# Editing a nanobody against ribosomal protein L11 methyltransferase

Our target is the 50S ribosomal protein L11 methyltransferase from Xanthomonadaceae.

Target sequence, possibly a single domain: ERLGGGDVLDFGCGSGILALAALKLGAVYAVGVDNDPQALLASRENALRNRVAERLEVYLPAEAPVRRYPVVVANILASTLVALAERLAGYVAPGGRLALSGILRGEEEEVLRCYAVWLDVLGCEEEDGWIRIDGVRRC

Starting nanobody, numbered sequentially rather than by an antibody scheme: DVQLVESGGGLVQPGGSLRLSCAASESTISDFDMAWYRQGPGEQRELVAVIAPMGIILYADSVKGRFTISRDNAKNMVYLLMSNLRPEDTAVYYCNRFDFEPWGQGTQVTVSS

Computed backbone of the complex, before any changes:
């Protein structure tokens, strides 16, 4: 949610649109991760067209750098969010922000329980049947 | 052909509020990342906020905490609620799919005492 002056990880980035939006809204650098090679190609092409190619890197999950980010966004299905919770939380720097989406109304309780291990939840918002959860990584 | 029509602009005093609306016709917008942009006098068009189909919302630092983007897919609408307006928010505001052309006419917001 806060983007200024920091790096962003977009997990499940697809064609890279959210990563690109983050860069245009103040992020310094963005990393996109997606298991579809066509999504990675599309992300690179979109970054070039938007003149931010030097500020975006994209990877398959197995190739993604092992590091922490001040901001992590994951826009993937709730079942995958639960299955990958330790990995996704591990990308978040202490005190960093994690935004989770791809959660349908009714699925949020399981996701909240799962991530409470690592996060202080700041909000759980619904928009048009979809839930967004925002949290801060505890140290 | 997707047609997007912005409305709700106007003249308002500093500290005031306005709610902008974006009505889509001809095509549904439910699957697209939708965005508000603005262009001030003599300035380049800048991204203000983005809302994704599955609920991620991003804001420019200059408007965070003051502006709220939302959508109503059943009505094929996107909104921008602007609060605590400042003179520097004066601009023509445009609604569009993120990173898509062409642009509509926009709606003028003027913040002046």
């Amino acid at each position: 949610e806060r983007l200024g002056g920091g790096d962003v990880l977009d997990f499940g980035c697809g064609s890279g649109i959210l990563a690109l939006a983050a860069l245009k809204l103040g992020a310094v650098y963005a990393v996109g991760v997606d298991n579809d090679p066509q999504a990675l190609l599309a992300s690179r092409e979109n970054a070039l067209r938007n003149r931010v190619a030097e500020r975006l890197e994209v990877y398959l999950p197995a190739e993604a750098p092992v590091r922490r980010y001040p901001v992590v966004v994951a826009n993937i299905l709730a079942s995958t969010l639960v299955a990958l919770a330790e990995r996704l939380a591990g990308y978040v720097a202490p005190g960093g922000r994690l935004a989770l989406s791809g959660i349908l109304r009714g699925e949020e309780e399981e996701v909240l329980r799962c991530y409470a291990v690592w996060l202080d939840v700041l909000g759980c918002e619904e928009e048009d049947g979809w839930i967004r959860i925002d949290g801060v990584r505890r140290c | 052909d997707v047609q997007l029509v912005e409305s709700g602009g106007g003249l308002v005093q500093p500290g005031g509020s306005l709610r902008l609306s974006c009505a889509a016709s001809e095509s549904t917008i439910s699957d697209f990342d939708m965005a508000w942009y603005r262009q001030g006098p003599g300035e380049q068009r800048e991204l203000v906020a983005v809302i994704a189909p599955m609920g991620i919302i991003l804001y420019a630092d200059s408007v965070k905490g003051r502006f709220t983007i939302s959508r109503d897919n059943a009505k094929n609408m996107v909104y921008l609620l602007m609060s605590n307006l400042r003179p520097e928010d004066t601009a023509v505001y445009y609604c569009n799919r993120f990173d898509f052309e062409p642009w509509g006419q926009g709606t003028q917001v003027t913040v002046s005492s």

Every structure and every change in binding that we discuss is computed, not measured.

## Round 1: G55D, I57V and F98L

Our summary for G55D, I57V and F98L is a predicted setback. In the starting binder, the Gly55 backbone hydrogen-bonds to the target's Arg132, which Ile57 grazes, while Phe98 rests on the target's helical Ile17, Leu20, Ala21 and Lys24. The variant cannot be placed reliably, so we cannot tell which contacts suffer. The starting design remains our template, the best so far, on which each round builds.

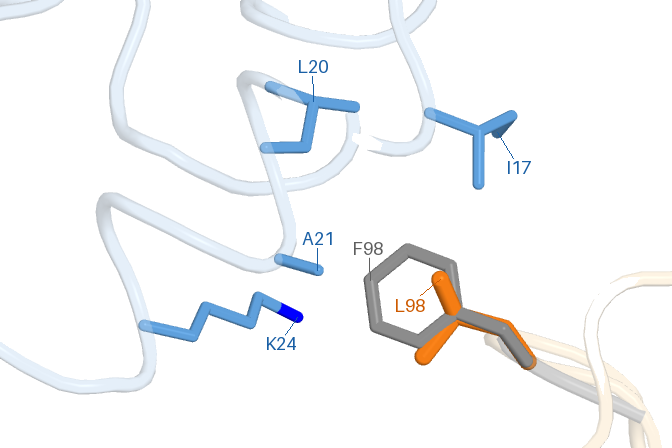
F98L, with the variant laid onto the earlier pose, shows the old side chain in gray, the new in orange, and target Ile17, Leu20, Ala21 and Lys24 in blue. Each close-up shows one of several predicted models, with close polar atoms joined by dashes; only those that persist from model to model count as bonds in the text.

## Round 2: I57L

Against the target, the I57L form is predicted to perform worse than the template. Ile57, in the binder's CDR2 loop, only brushes target Arg132, yet moving its branch point leaves us without a trustworthy pose. The contacts do not explain this, and we keep isoleucine.

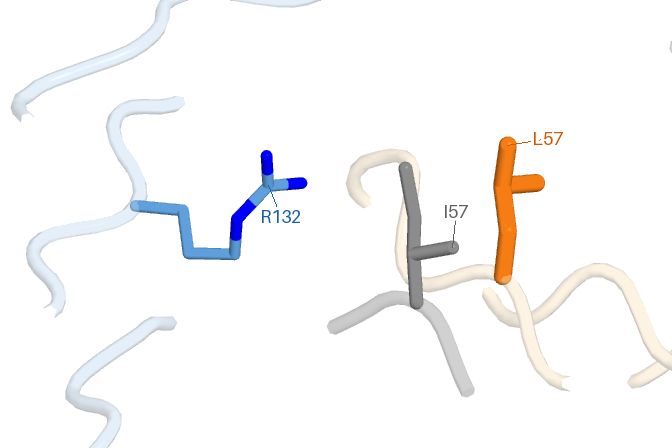
I57L is shown beside target Arg132.

## Round 3: G55V, I56Q and L58Q

The binder bearing G55V, I56Q and L58Q underperforms the template in the prediction. In the template's CDR2, Ile56 lies against target Leu18 and Ser101, and Leu58 against target Leu3, Ala21, Ala22 and Leu25. The variant has no dependable pose. Polar glutamines plausibly suit this largely greasy surface poorly, though the valine could also contribute.

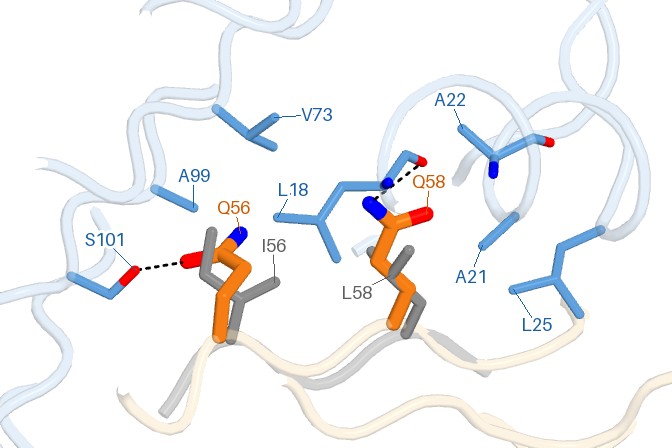
I56Q and L58Q appear with target residues including Leu18, Ala21, Leu25 and Ser101.

## Round 4: M54K

For M54K, predicted binding to the target is lower. The binder's Met54, in CDR2, nestles against target Asn75, Gly102 and Trp130, whereas the lysine form finds no convincing placement. Lysine has a similar reach, so the likely problem is the cost of partly burying its charge.

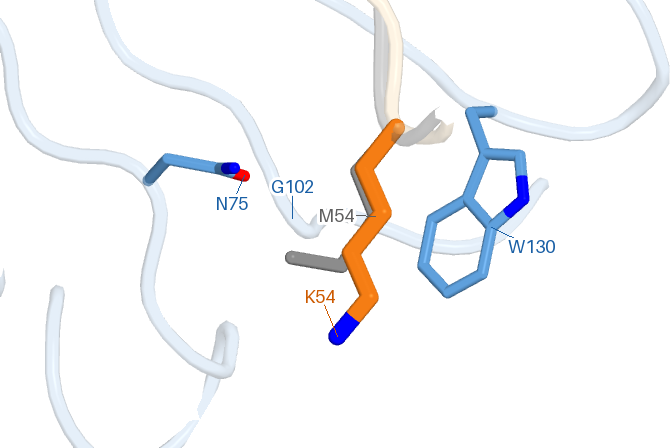
M54K is drawn among target Asn75, Gly102 and Trp130.

## Round 5: I56M

I56M, applied to this binder, yields a far tighter predicted binder of the target. Methionine keeps isoleucine's contacts with target Leu18 and Ser101 and reaches on to Val73, Asn75, Ala99 and Leu100 in the target's strands. A longer, unbranched chain seems to fill space that isoleucine cannot.

Elsewhere, binder Met54 gains a backbone-to-backbone hydrogen bond with target Gly102, binder Leu58 meets target Leu18, and binder Asp61 hydrogen-bonds to the backbone of target Leu3. We carry I56M forward in the new template.

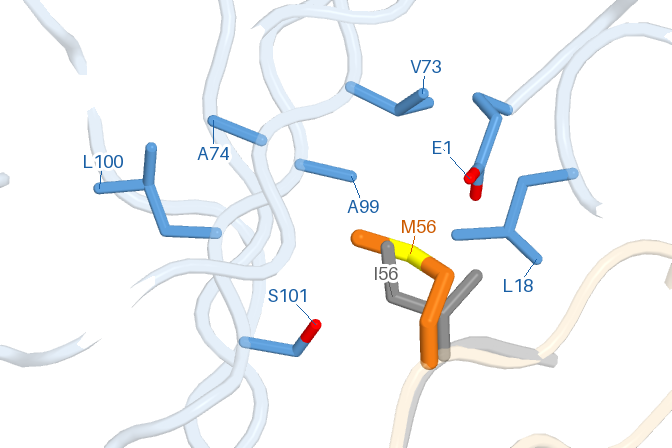
I56M appears with target residues including Leu18, Val73, Ala99, Leu100 and Ser101.

## Round 6: P53T

In summary, P53T is predicted to be a neutral change. The CDR2 proline just skims target Trp130, and threonine makes no lasting contact. Binder Leu58 also slips off target Leu18, at no evident cost. The template stays.

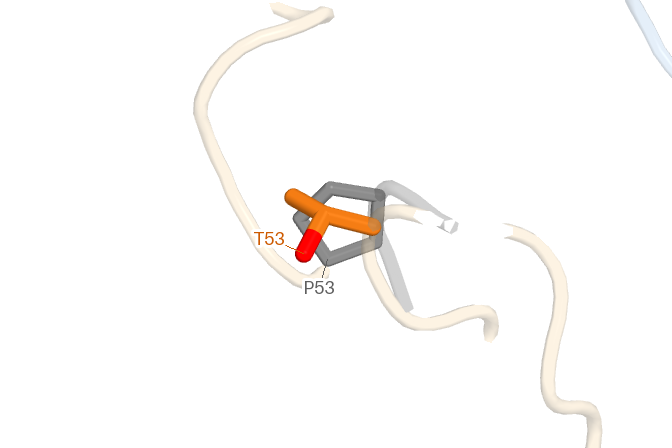
P53T is shown with no target residue near enough to draw.

## Round 7: F98L

Against the target, the F98L form is expected to perform worse than the template. This CDR3 swap now stands alone: leucine still touches target Ile17 and Ala21 but gives up Leu20 and Lys24. Binder Asp33, Val50 and Leu58 also lose packing, although Asp99 gains a salt bridge to target Lys24. We can infer that the broad aromatic ring covers this helix better.

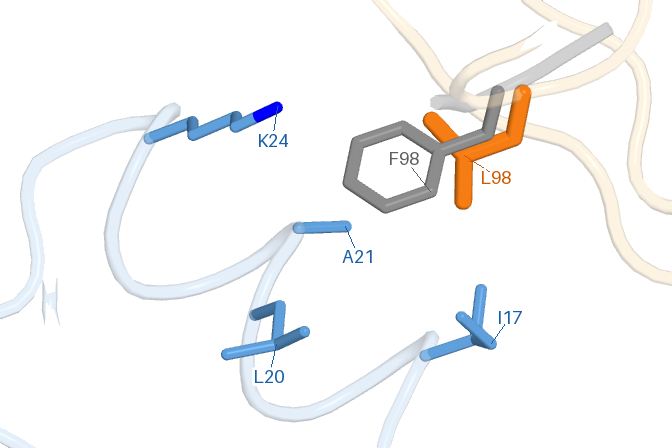
F98L faces target Ile17, Leu20, Ala21 and Lys24.

## Round 8: M54K, G55S and I57T

The binder bearing M54K, G55S and I57T is modelled as underperforming the template. Its Lys54 stays against target Gly102 and Trp130 but loses Asn75 and the backbone bond to Gly102. The binder's Ser55 backbone bonds to target Arg132, which Thr57 touches much as isoleucine does. Salt bridges to target Glu1 and Arg49 also disappear. Round 4 makes lysine our suspect, but the swaps are not separated here.

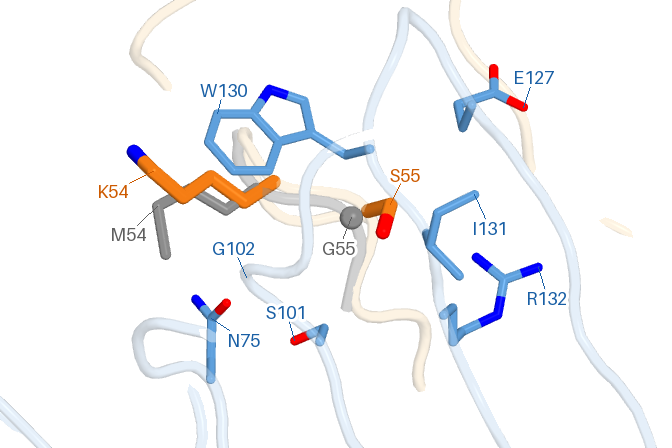
M54K and G55S appear with target residues including Asn75, Gly102, Trp130 and Arg132.

## Round 9: L58V

For L58V, computed binding to the target is far lower. The template's Leu58 sits among target Leu3, Leu18, Ala21, Ala22 and Leu25, and with valine no reliable complex emerges. Being hydrophobic is apparently not enough: valine is shorter, branches close to the backbone, and probably cannot span this patch.

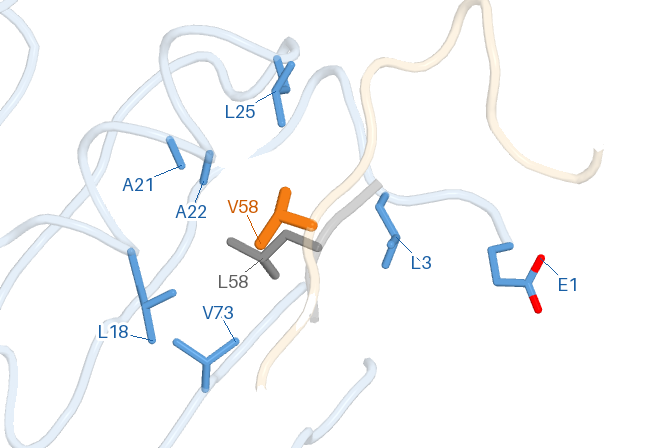
L58V appears with target residues including Leu3, Leu18, Ala21, Ala22 and Leu25.

## Round 10: I51P, G55R and I57F

I51P, G55R and I57F together yield a far looser predicted binder. The pose shifts. Binder Arg55 lies against target Trp130 and forms a salt bridge with target Asp128. Binder position 51 leaves target Glu127, and position 57 moves there from target Arg132.

Despite other new contacts, binder Met54 loses its backbone bond, and Met56 lets go of target Val73 and Ala99. A new salt bridge, it seems, need not repay a disturbed core.

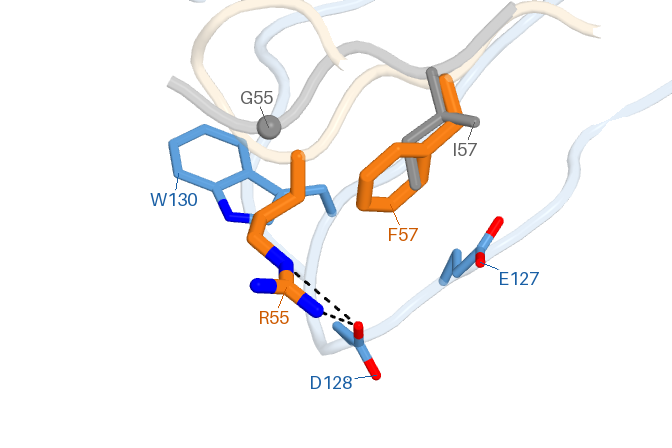
G55R and I57F, with the old binder laid onto the new pose, appear beside target Glu127, Asp128 and Trp130.

## Round 11: D33N, L58F and F98I

Our summary for D33N, L58F and F98I is a large predicted setback. The template's Asp33, in CDR1, touches target Ile17, and its Leu58 and Phe98 lean on the same helical stretch. The variant's placement is too uncertain to read. Crowding at 58 and lost coverage at 98 are both plausible, but we cannot assign the blame.

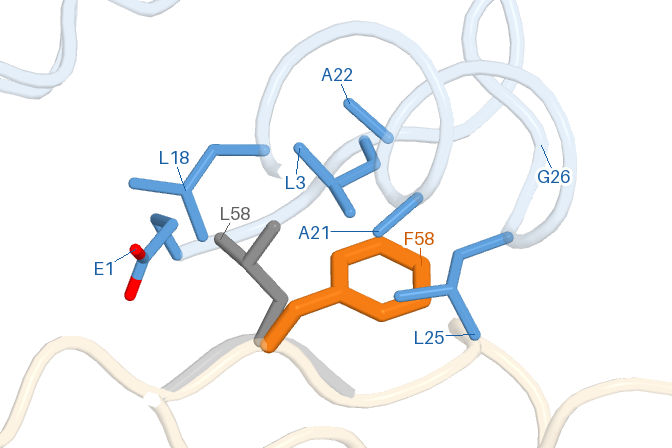
L58F, with the variant laid onto the earlier pose, appears near target Leu3, Leu18, Ala21, Ala22 and Leu25.

## Round 12: G55N

The binder with G55N should, by prediction, bind the target more avidly than the template. Glycine only grazes target Ser101, Trp130 and Arg132. Asparagine settles against target Glu127 and Trp130, hydrogen-bonds to the Trp130 backbone, and engages Arg132 through both side chain and backbone.

A small amide, able to donate and accept hydrogen bonds, appears well matched to this strand. Binder Ile51 loses its packing on target Glu127, but G55N joins the template.

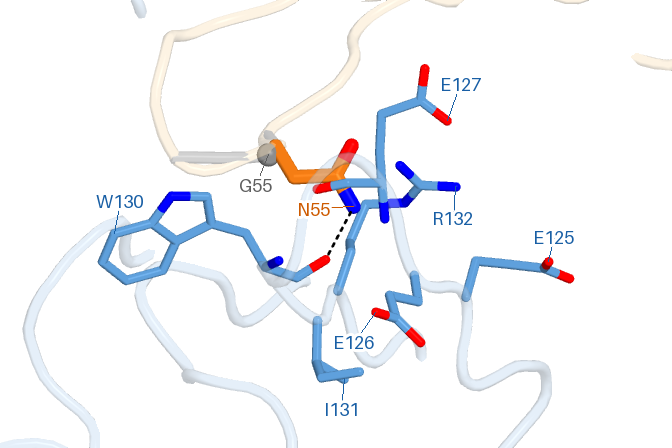
G55N appears with target residues including Glu127, Trp130 and Arg132.

## Round 13: P53W, M54K and E101T

Against the target, the form with P53W, M54K and E101T is predicted to perform far worse than the template. The backbone of binder Trp53 bonds to target Asn75, but Lys54 again loses that residue and the backbone bond to target Gly102. Binder position 101, in CDR3, has no stable contact before or after. New contacts with target Leu3 and Lys24 do not rescue the design, and suspicion again falls on lysine.

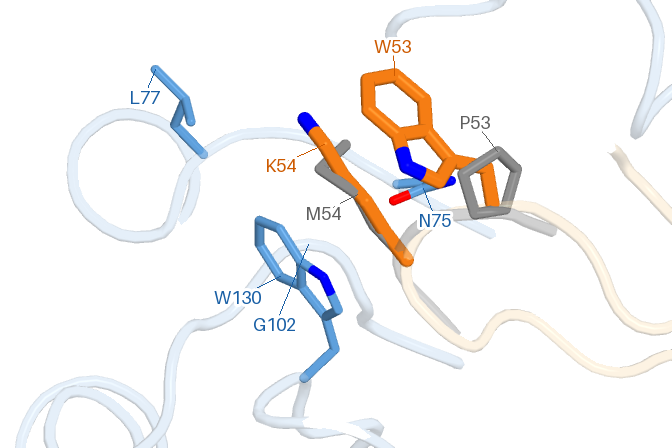
M54K and P53W are drawn with target Asn75, Leu77, Gly102 and Trp130.

## Round 14: I57L

The binder bearing I57L performs like the template in the computation. Either side chain rests on target Arg132, and binder Pro53 adds a backbone bond to target Asn75. We keep isoleucine, but notice that this same swap hurts in round 2. Perhaps a better-anchored loop tolerates it more easily.

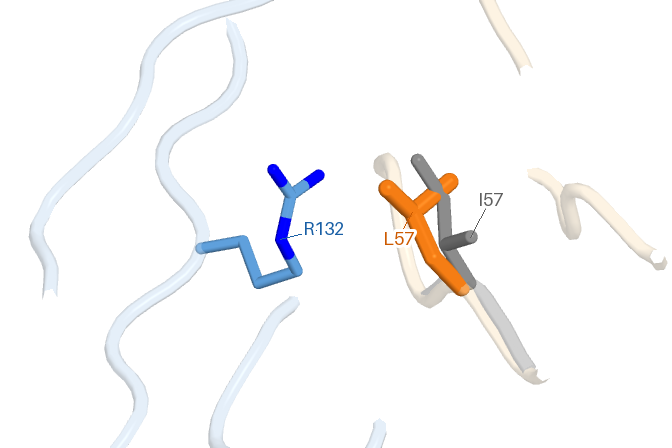
I57L is drawn next to target Arg132.

## Round 15: P53W, M54K and I57L

For P53W, M54K and I57L, expected binding to the target is far lower. The template's residues here lie near target Asn75, Gly102, Trp130 and Arg132, but the variant gives no credible pose to compare. Since I57L alone is neutral on this template, the other swaps are likelier causes, especially the lysine.

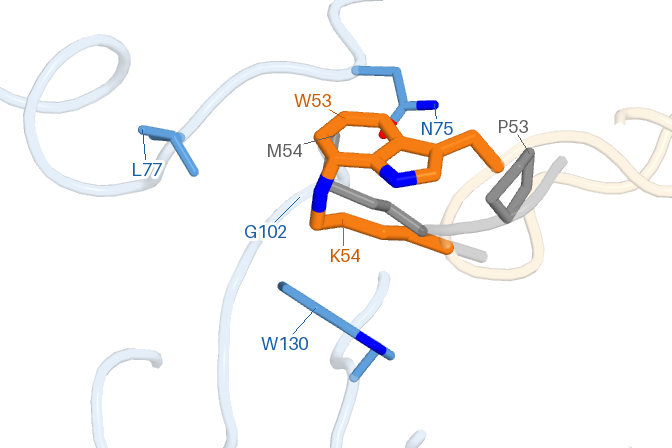
M54K and P53W appear beside target Asn75, Leu77, Gly102 and Trp130.

## Round 16: A52W, Y59W and D99L

A52W, Y59W and D99L, applied together, yield a looser predicted binder. Where binder Ala52 scarcely reaches the target, tryptophan meets its Ile17, Leu18 and Ala21. Binder position 59 stays peripheral, and Leu99 trades a hydrogen bond to target Asn50 for packing on Asn50 and Lys24.

Meanwhile, binder Met54 loses its backbone bond, and Asp33 and Leu47 lose helix contacts. The added bulk may displace interactions worth more than those it makes.

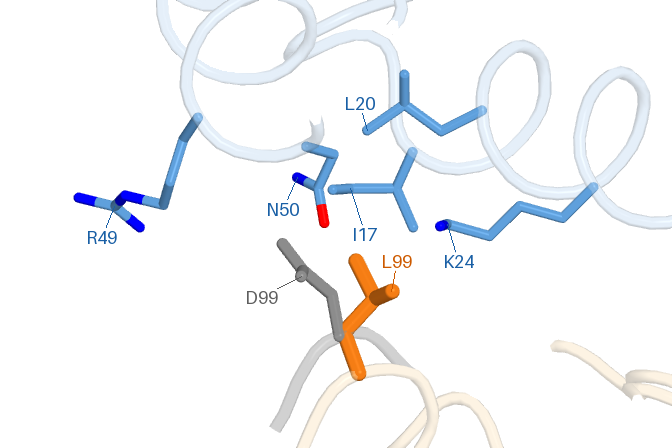
D99L is shown with target Ile17, Leu20, Lys24, Arg49 and Asn50.

## Round 17: I51S, A52N and P53W

The binder with I51S, A52N and P53W is expected to bind more avidly than the template. Its Ser51, like isoleucine, hardly meets target Glu127. Its Asn52 turns a glancing contact with target Asn75 into a hydrogen bond, and its Trp53 lies against target Trp130, which proline only skims.

Binder Asn55 gains a bond to the backbone of target Glu125, though some packing on target Ile17, Asn75 and Glu127 is lost. Amide pairing and aromatic contact could both help, but neither is isolated. All three swaps enter the template.

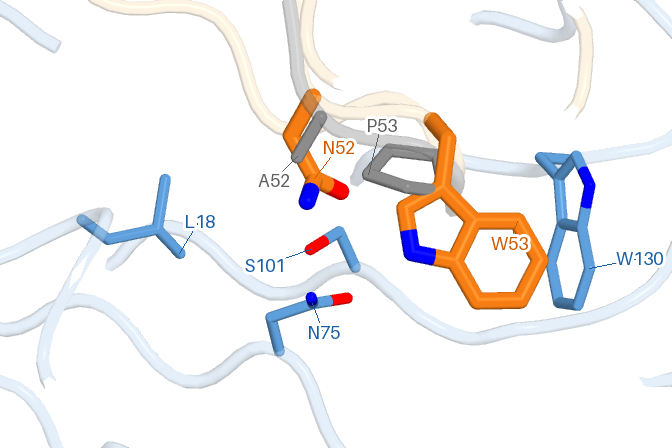
A52N and P53W are drawn with target Leu18, Asn75, Ser101 and Trp130.

## Round 18: I57L

Our summary for I57L on this template is a predicted neutral change. Leucine keeps the contact with target Arg132 and adds a backbone-to-backbone bond with target Glu1, while binder Leu58 loses target Ala22. The gain and loss may cancel, and the template stays.

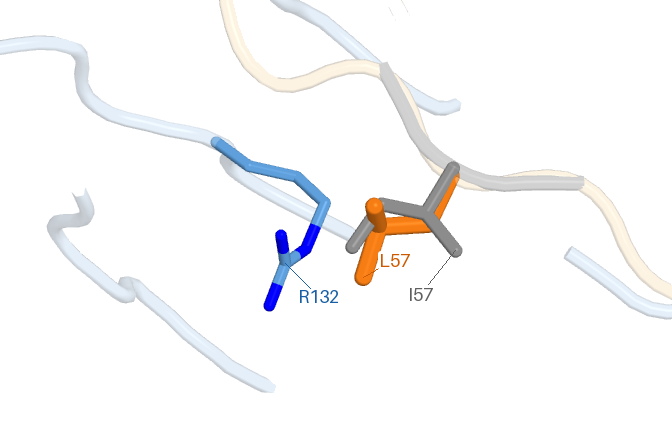
I57L appears alongside target Arg132.

## The design with I51S, A52N, P53W, G55N and I56M

Our best design comes from round 17. It has a confidently modelled interface and is predicted to bind far better than the start.

Its sequence: DVQLVESGGGLVQPGGSLRLSCAASESTISDFDMAWYRQGPGEQRELVAVSNWMNMILYADSVKGRFTISRDNAKNMVYLLMSNLRPEDTAVYYCNRFDFEPWGQGTQVTVSS

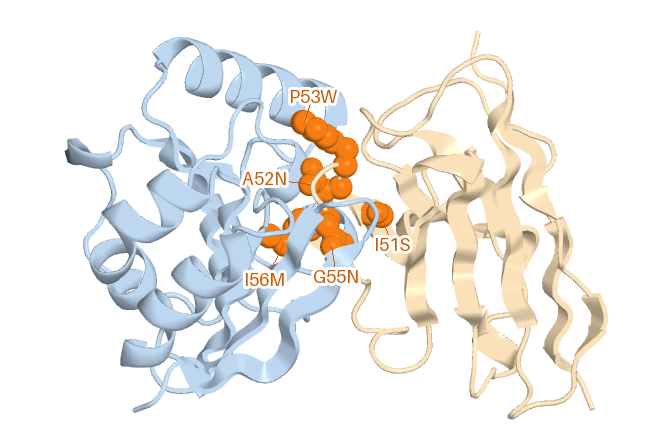
The whole complex shows the target in pale blue and the binder in pale orange, with side chains that differ from the start as orange spheres.

So what does this target want? The predictions favor an interface carried by CDR2, with closely fitted hydrophobic side chains. Binder Met56, the largest gain, reaches into the target's strands, and Met54 lies by target Gly102 and Trp130. Leu58 and CDR3's aromatic Phe98 cover the target helix, supported by framework Leu47.

Beside that core, the predictions favor a small amide at binder position 55, bonding to target Trp130 and Arg132. They also favor binder Asn52 and Trp53, though only as tested together with Ser51. Position 57 accepts isoleucine or leucine in the later templates.

They disfavor lysine at 54, which fares worse in every design carrying it, as well as valine at 58 and leucine at 98. More tentatively, because those swaps come in groups, they argue against polar residues at 56 and 58, and against bulk or charge that wins new contacts while unseating Met54 or Met56.